The surface considered here sets a binder a mixed chemical problem. Much of it is greasy and rich in proline, which favors flat, nonpolar side chains. Running through it is a loop whose exposed backbone needs hydrogen-bonding partners, and a few charges are scattered around the edge. A good binder has to cover the grease without leaving the polar groups unpaired.

The target is the cytochrome C biogenesis protein from Flavivirga eckloniae, possibly one domain of it. The binder is a nanobody. Structures and outcomes alike are computed, not measured: each binding effect is a prediction, scored from a modelled interface.

Target sequence: MLWFFIFGLQTVVAQMHKPVTWRTSVVQISDTEFDLIATSAIKIKWHMYSQQVPENGPQPTVFSFIKSNDFELVDTPREVGGKTKYDPVFDMRITYFERKAVFKQRIKIKNGNGFNVKGKVAFMACDDVRCIPPKYVDLRFDVPAISTETVVKVNTH

Starting nanobody, the first parent: EVQLVESGGGQVETGGSLRLSCQASGSLDSIEIMAWFRQRPGKEREFVATIRSKRNATTYGSSVKGRFTISRDNAKSTVYLQMNSLKPEDTAVYYCYAWYDNEMSWGQGTQVTVSS

Predicted starting complex, target first:
């Protein structure tokens, strides 16, 4: 009884230092194109800035990808949603995300063999009073191998 | 990679002033953002001030606005933080930061101690 109580208190105290976390996924769009998807989870009271911010605003979210002979980038990452609101730390209106942000980088593959894409995201996040420092998070995207025969064979029974 | 060296930290009484300097290894015109962050005892590192190369646009954290001034001297490749009306809660390690060509650089920090 007492041992579980002590453990529970320690767990609550230890979990307060990462307001933004990231995950990645890959979605096939066509025979030759995929979306590399980076999704952030943003804690309550925090917000993370758009890739597009005012000239005198915070550091924007920026993606970079390691080049490879396996693929080419198509345009820049697209972001979904975002709201333009007053930011008390920067004293201006800025586009940012709350709860979740989703970014999609289109690629065109150069072969069907499957490969990894390595990248990173630089971002800044604030609550109403303070900001965490800008940081990198390393990103990895696993692009699956494809085959035209595999796509055609669905439900042959 | 841009190298950053802070200086000008020290001990000062409440109400006093200090000026921090951050010398960059390259031209400030090529660095998109220069900034100061600080880490107070037992706290996370927090934003203090920024200056952008374009138009020298500046922004300040709410706790320092009106008391601190960020500026730059391109001839010396140096960014300054003028800190006036210092309070004990300004006691921290102050870090210089640069964002250049999608890369980040941090200085080693300089200690500021404000005594009562």
């Amino acid at each position: 009884m007492l041992w579980f109580f002590i453990f529970g208190l320690q767990t609550v105290v230890a979990q307060m230092h990462k307001p933004v976390t990231w995950r990645t996924s890959v979605v096939q769009i066509s025979d030759t194109e995929f979306d590399l998807i980076a999704t952030s989870a943003i804690k309550i009271k925090w917000h993370m800035y758009s890739q597009q911010v005012p000239e005198n605003g915070p550091q924007p979210t920026v993606f970079s990808f390691i080049k490879s002979n396996d693929f080419e980038l198509v345009d820049t990452p697209r972001e979904v949603g975002g709201k333009t609101k007053y930011d008390p730390v920067f004293d201006m209106r800025i586009t940012y995300f709350e709860r979740k942000a989703v970014f999609k980088q289109r690629i065109k593959i150069k072969n069907g063999n499957g490969f990894n894409v390595k990248g990173k995201v630089a971002f800044m996040a604030c609550d109403d009073v303070r900001c965490i420092p800008p940081k990198y998070v390393d990103l990895r995207f696993d692009v699956p191998a494809i085959s035209t025969e595999t796509v055609v064979k669905v439900n042959t029974h | 990679e841009v190298q950053l060296v802070e200086s000008g930290g020290g001990q000062v009484e409440t109400g006093g002033s200090l000026r921090l300097s951050c010398q960059a290894s390259g031209s400030l015109d090529s660095i998109e953002i220069m900034a100061w962050f600080r880490q107070r005892p037992g706290k996370e590192r927090e934003f203090v001030a920024t200056i952008r190369s374009k138009r020298n646009a500046t922004t300040y954290g709410s706790s320092v606005k009106g008391r601190f001034t960020i500026s730059r001297d391109n001839a010396k490749s140096t960014v300054y933080l003028q800190m006036n009306s210092l309070k004990p809660e300004d006691t921290a390690v102050y870090y210089c930061y640069a964002w250049y060509d999608n890369e980040m650089s941090w200085g080693q920090g300089t200690q500021v101690t404000v005594s009562s």

Numbering runs sequentially along each chain, so the nanobody numbers are not those of a standard antibody scheme. On the target, Val62, Phe90, Ala122, Met124, Pro133 and Pro134 supply most of the grease. The loop from Val53 to Pro60 supplies exposed backbone, along with Glu55, Asn56 and Gln59. On the binder, CDR2 faces that loop, while CDR3 reaches toward Val62, Pro134 and Tyr136.

## Mutant 1: Trp99 to Ser

The substitution Trp99 to Ser, in CDR3, is expected to weaken binding greatly, so the parent stays. In the parent, Trp99 packs against the target's Gln59 and Val62. The model gives no reliable placement for the serine. A likely reason is size: serine is too small to replace the surface that a tryptophan ring covers.

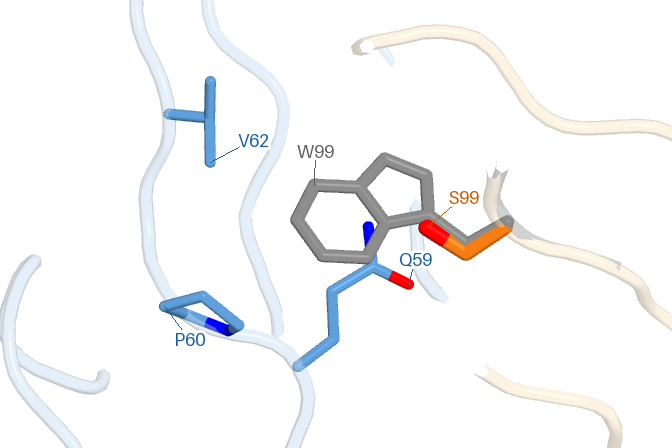
Trp99 to Ser laid onto the parent's pose, with the old side chain in gray, the new one in orange and the target's Gln59, Pro60 and Val62 in blue. Throughout, dashed lines are the polar contacts of just the one model drawn; the text counts only contacts that most of the models share.

## Mutant 2: Arg52 to Gln, Thr59 to Arg, Met104 to Ile

Together, Arg52 to Gln, Thr59 to Arg and Met104 to Ile are modelled as making the binder much less sticky toward the target. The parent is kept. Arg52 hydrogen-bonds to the backbone of Glu55, Thr59 does the same with Asn56 and packs on Phe90, and Met104 packs among Ala122, Pro134, Lys135 and Tyr136. None of the three replacements has a dependable modelled position. Arginine is much larger than threonine and may crowd position 59, but the three effects cannot be separated.

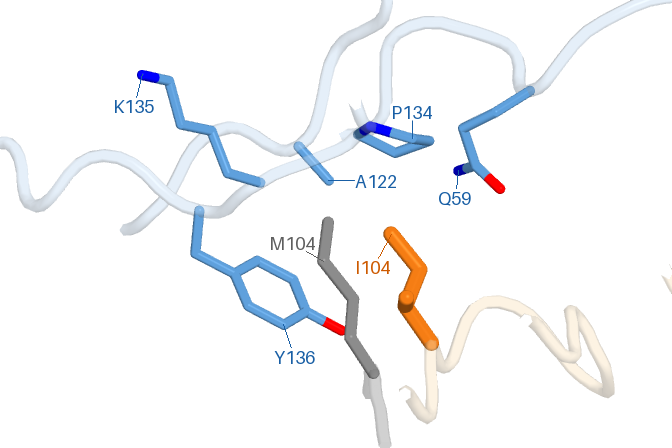
Met104 to Ile beside the target's Gln59, Ala122, Pro134, Lys135 and Tyr136.

## Mutant 3: Asn102 to Val

Applied to this binder, Asn102 to Val is predicted to be strongly detrimental to binding the target, and the parent remains. Asn102, in CDR3, packs on Val62, and its backbone hydrogen-bonds to Tyr136. Valine could in principle pack on Val62 too, so these contacts do not explain the size of the loss. The change from a polar to a nonpolar side chain may matter, but the valine's own position is uncertain.

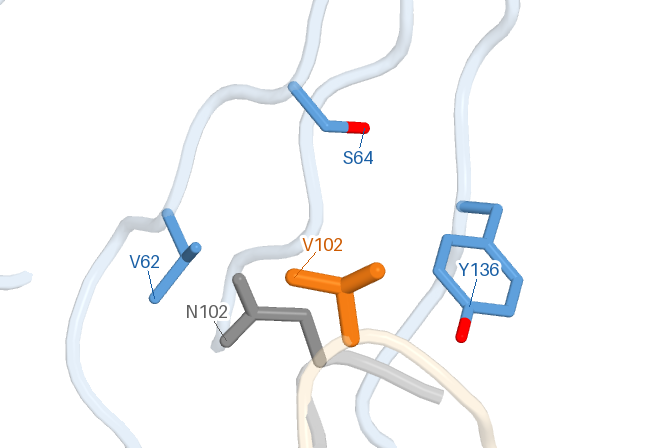
Asn102 to Val near the target's Val62, Ser64 and Tyr136.

## Mutant 4: Arg52 to Lys, Thr59 to Met, Glu103 to Asp

The trio Arg52 to Lys, Thr59 to Met and Glu103 to Asp is expected to weaken binding, plainly though not drastically. The parent stands. At risk are the side-chain hydrogen bonds of Arg52 and Thr59 to the target's loop backbone, and that of Glu103 to Tyr136. The model settles none of the new side chains. Methionine cannot hydrogen-bond as threonine does, which may contribute, but no single substitution can be blamed.

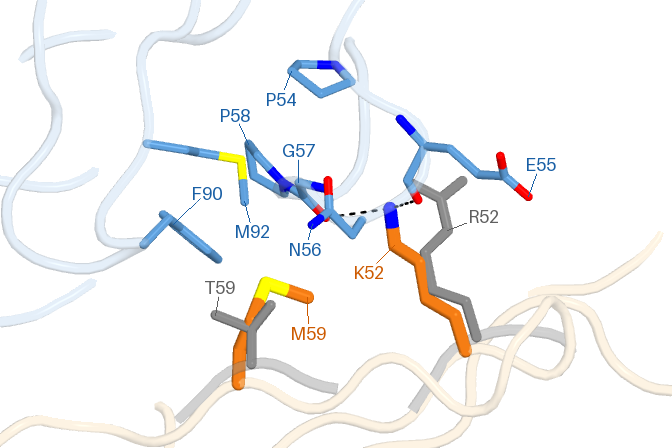
Arg52 to Lys and Thr59 to Met facing the target's loop from Pro54 to Pro58, with Phe90 and Met92.

## Mutant 5: Thr59 to Ser, Tyr97 to Met, Glu103 to Leu

With Thr59 to Ser, Tyr97 to Met and Glu103 to Leu combined, the binder is predicted to become much less sticky toward the target. The parent is unchanged. Tyr97 hydrogen-bonds to Gln59 and packs on Gln59 and Pro134, and Glu103 hydrogen-bonds to Tyr136. Methionine and leucine can form neither side-chain hydrogen bond, a plausible source of the loss. Serine keeps threonine's hydroxyl, but its share in the result is unknown, as all three new positions are unclear.

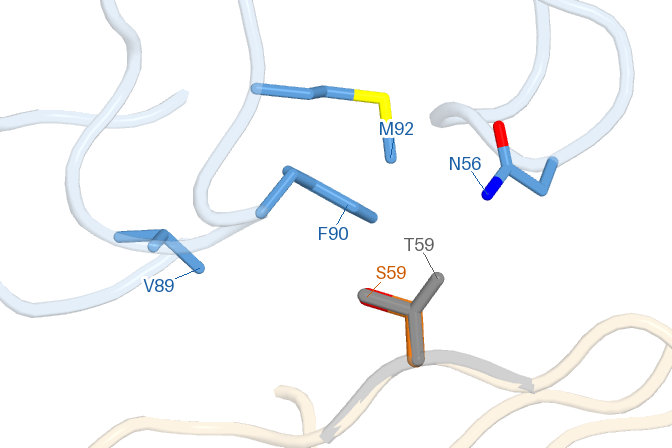
Thr59 to Ser laid onto the parent's pose, near the target's Asn56, Val89, Phe90 and Met92.

## Mutant 6: Arg55 to His

Applied to this binder, Arg55 to His is predicted to be neutral for binding the target, so the parent is retained. Arg55, in CDR2, forms a salt bridge with Glu55 of the target. Histidine is shorter and usually uncharged at neutral pH, and in the model it hardly reaches Glu55. The salt bridge therefore seems to add little to predicted binding here.

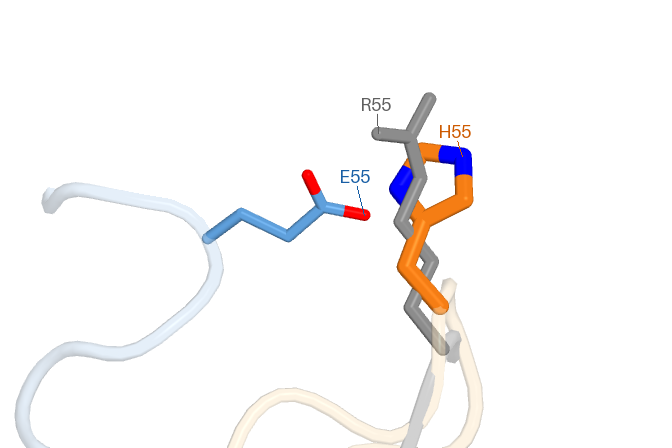
Arg55 to His opposite the target's Glu55.

## Mutant 7: Arg52 to Tyr, Ala57 to Gly, Asn102 to Lys

The combination Arg52 to Tyr, Ala57 to Gly and Asn102 to Lys is expected to improve binding, and it becomes the new parent. Tyr52 gives up Arg52's contacts with Glu55, but hydrogen-bonds to the backbone of Asn56 and Gly57 and packs on both. Gly57 makes less contact with Asn56 than alanine did. Lys102 keeps the packing on Val62 and the backbone hydrogen bond to Tyr136. Tyrosine offers both a ring and a hydroxyl, which may suit this loop, though the gain belongs to the trio.

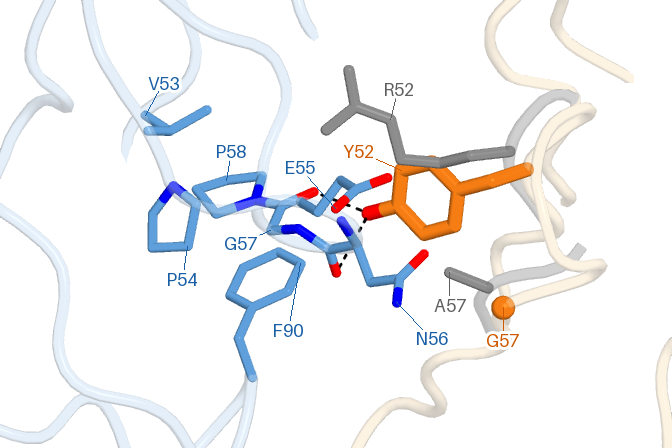
Arg52 to Tyr and Ala57 to Gly against the target's loop from Val53 to Pro58, with Phe90.

## Mutant 8: Tyr97 to Ile

In the model, Tyr97 to Ile leaves the binder much less sticky toward the target. The parent carries on. Tyr97 hydrogen-bonds to Gln59 and packs on Pro134, whereas isoleucine has no trustworthy placement. Isoleucine is nonpolar but has neither ring nor hydroxyl, and losing both probably accounts for the drop.

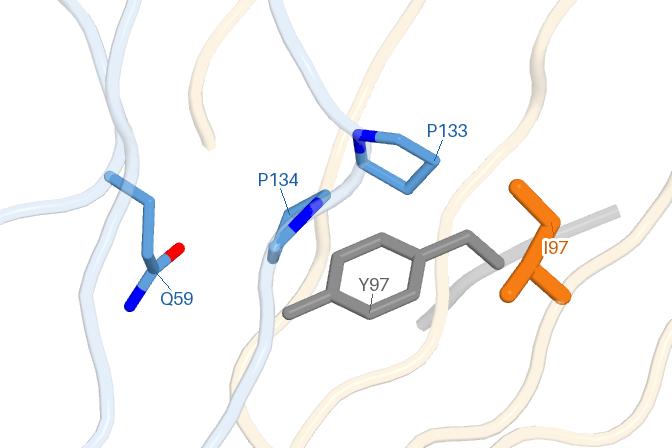
Tyr97 to Ile near the target's Gln59, Pro133 and Pro134.

## Mutant 9: Thr50 to Asn

Applied to this binder, Thr50 to Asn is predicted to be beneficial for binding the target, and it is carried forward as the new parent. Thr50, in CDR2, has no lasting contact with the target. Asn50 hydrogen-bonds through its side chain to the backbone of Gly57. Nearby, Phe47 now packs on Phe90 and Met124, and Tyr52 gains a hydrogen bond to the backbone of Pro58. Asparagine's longer, polar amide probably reaches a loop that threonine does not.

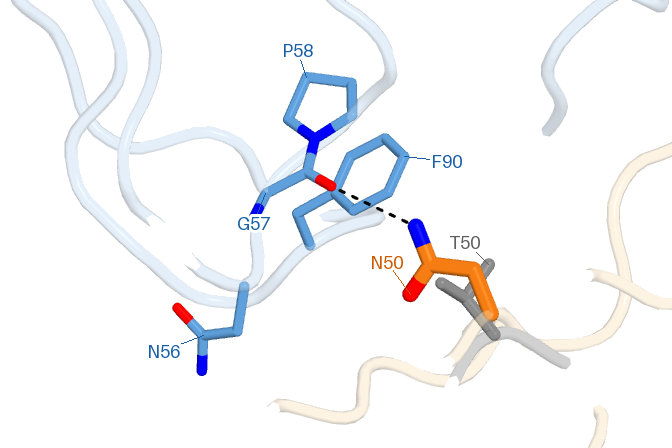
Thr50 to Asn near the target's Asn56, Gly57, Pro58 and Phe90.

## Mutant 10: Lys102 to Tyr

The substitution Lys102 to Tyr is expected to weaken binding severely, and the parent stays in place. Lys102 packs on Val62, its side chain hydrogen-bonds to the backbone of Phe63, and its own backbone hydrogen-bonds to Tyr136. Where the tyrosine would sit is unresolved. A bulky, rigid ring may fit poorly where a slim, flexible chain did well.

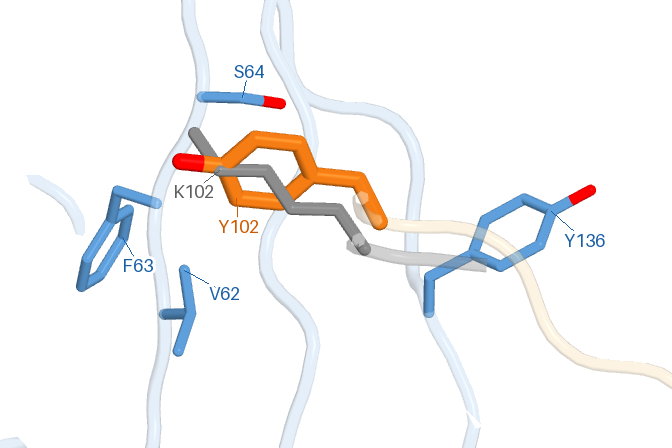
Lys102 to Tyr beside the target's Val62, Phe63, Ser64 and Tyr136.

## Mutant 11: Tyr52 to Phe, Thr58 to His, Tyr97 to Phe

Tyr52 to Phe, Thr58 to His and Tyr97 to Phe, made together, are predicted to render the binder much less sticky toward the target. The parent does not change. Tyr52 hydrogen-bonds to the backbone of Gly57 and Pro58, and Tyr97 to Gln59, while Thr58 has only slight contact with Asn56. Phenylalanine keeps the ring but lacks the hydroxyl, so lost hydrogen bonds are a reasonable suspect. The new poses are uncertain and the three effects remain entangled.

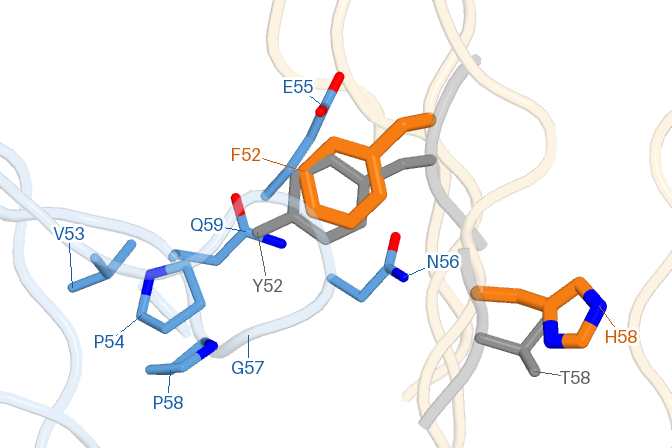
Tyr52 to Phe and Thr58 to His facing the target's loop from Val53 to Gln59.

## Mutant 12: Tyr52 to Arg

Applied to this binder, Tyr52 to Arg is predicted to be neutral for binding the target, and the parent keeps its tyrosine. Arg52 hydrogen-bonds to the backbone of Glu55, Gly57 and Pro58 and packs on Glu55 and Asn56. Elsewhere, Lys102 loses its hydrogen bond to the backbone of Phe63. Both side chains can pair with exposed backbone, which may be why they come out level.

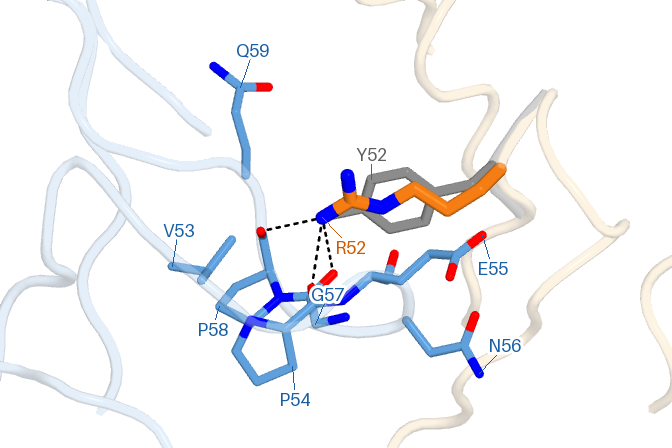
Tyr52 to Arg against the target's loop from Val53 to Gln59.

## Mutant 13: Tyr97 to Ile

Tyr97 to Ile, now made in the parent that carries Asn50, is again expected to weaken binding greatly. The parent is kept. Tyr97 here packs on Gln59 as well as Pro134 and retains its hydrogen bond to Gln59. Isoleucine once more lacks a clear modelled position, and the same missing ring and hydroxyl are the likely cause.

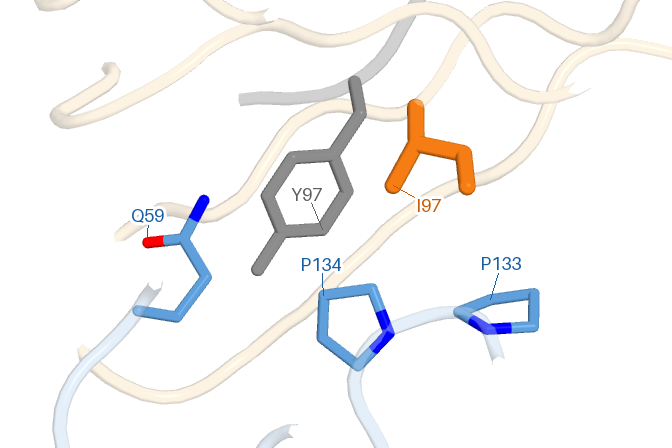
Tyr97 to Ile in the later parent, near the target's Gln59, Pro133 and Pro134.

## Mutant 14: Thr58 to Gln, Tyr97 to His, Glu103 to Leu

With Thr58 to Gln, Tyr97 to His and Glu103 to Leu in place, the model makes the binder much less sticky toward the target. The parent holds. His97 keeps the hydrogen bond to Gln59 and the packing on Pro134, but not the packing on Gln59. Gln58 finds no lasting contact. Glu103 had a salt bridge with Lys120, which uncharged leucine cannot form; that may be a large part of the loss, but the combination does not prove it.

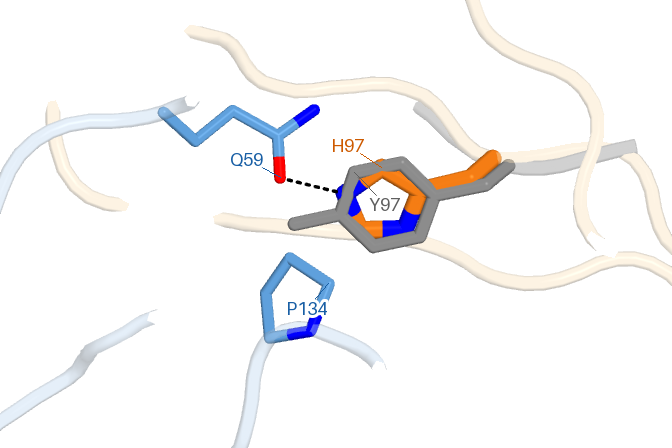
Tyr97 to His beside the target's Gln59 and Pro134.

## Mutant 15: Lys102 to Arg

Applied to this binder, Lys102 to Arg is predicted to be neutral for binding the target, so the parent is retained. Arg102 keeps all of lysine's contacts with Val62, Phe63 and Tyr136. Some neighbors slip: Trp99 no longer packs on Tyr136, and Glu103 loses its backbone hydrogen bond to that residue. Arginine is also long, flexible and positively charged, which probably explains the similar result.

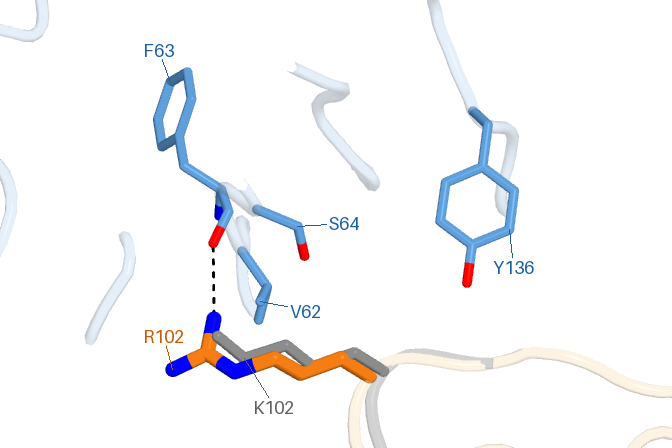
Lys102 to Arg near the target's Val62, Phe63, Ser64 and Tyr136.

## Mutant 16: Thr59 to Ser

Thr59 to Ser, made alone, is expected to improve binding greatly, and it becomes the new parent. Ser59 keeps both of threonine's contacts, the hydrogen bond to the backbone of Asn56 and the packing on Phe90. Elsewhere, Glu44 now packs on Ile132 and Lys54 on Glu55, while Arg55 loses its packing there. Serine's smaller size may let the neighbors settle better, but these modest shifts do not fully explain so large a predicted gain.

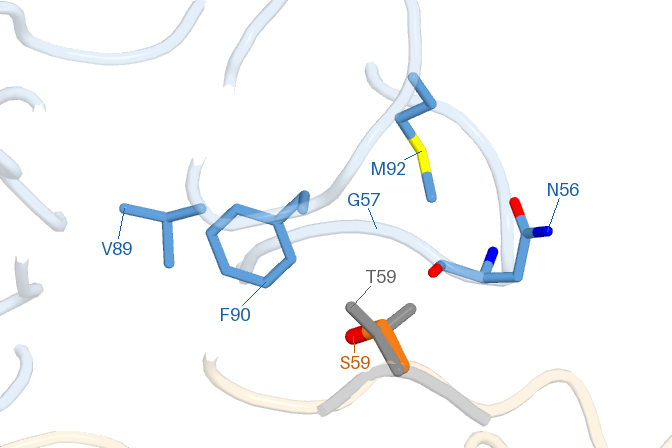
Thr59 to Ser near the target's Asn56, Gly57, Val89, Phe90 and Met92.

## The best design and what the site wants

The last parent is the best design overall, predicted to bind far better than the starting nanobody. It carries Asn50, Tyr52, Gly57, Ser59 and Lys102.

Final sequence: EVQLVESGGGQVETGGSLRLSCQASGSLDSIEIMAWFRQRPGKEREFVANIYSKRNGTSYGSSVKGRFTISRDNAKSTVYLQMNSLKPEDTAVYYCYAWYDKEMSWGQGTQVTVSS

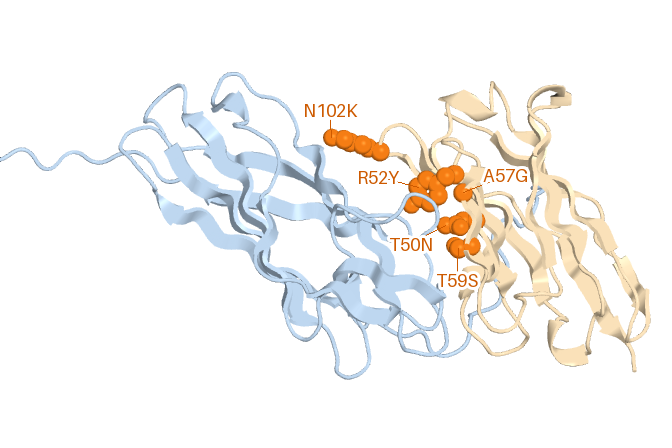
The whole final complex, with the target in pale blue, the binder in pale orange and the side chains that differ from the start as orange spheres.

The predictions favor keeping large aromatics in CDR3. Trp99 should stay large, since serine fares badly. Tyr97 seems to need both ring and hydroxyl: isoleucine fails alone in two parents, while methionine, phenylalanine and histidine appear only in losing combinations.

Facing the loop, the predictions favor side chains that hydrogen-bond to exposed backbone: asparagine at 50, tyrosine or arginine at 52, and small serine at 59. Larger residues at 59 are best avoided, though arginine and methionine were tried there only alongside other changes.

At position 102, a long, flexible, positive side chain is favored, with lysine and arginine equivalent; valine and tyrosine are poor choices. Glu103 is worth keeping to face Lys120, although its replacements were never tested alone. Arg55 looks more negotiable, as histidine matched it in the first parent. Phe37, Phe47 and Trp106 also cover greasy target surface, but they were never varied, so their importance is only inferred from their contacts.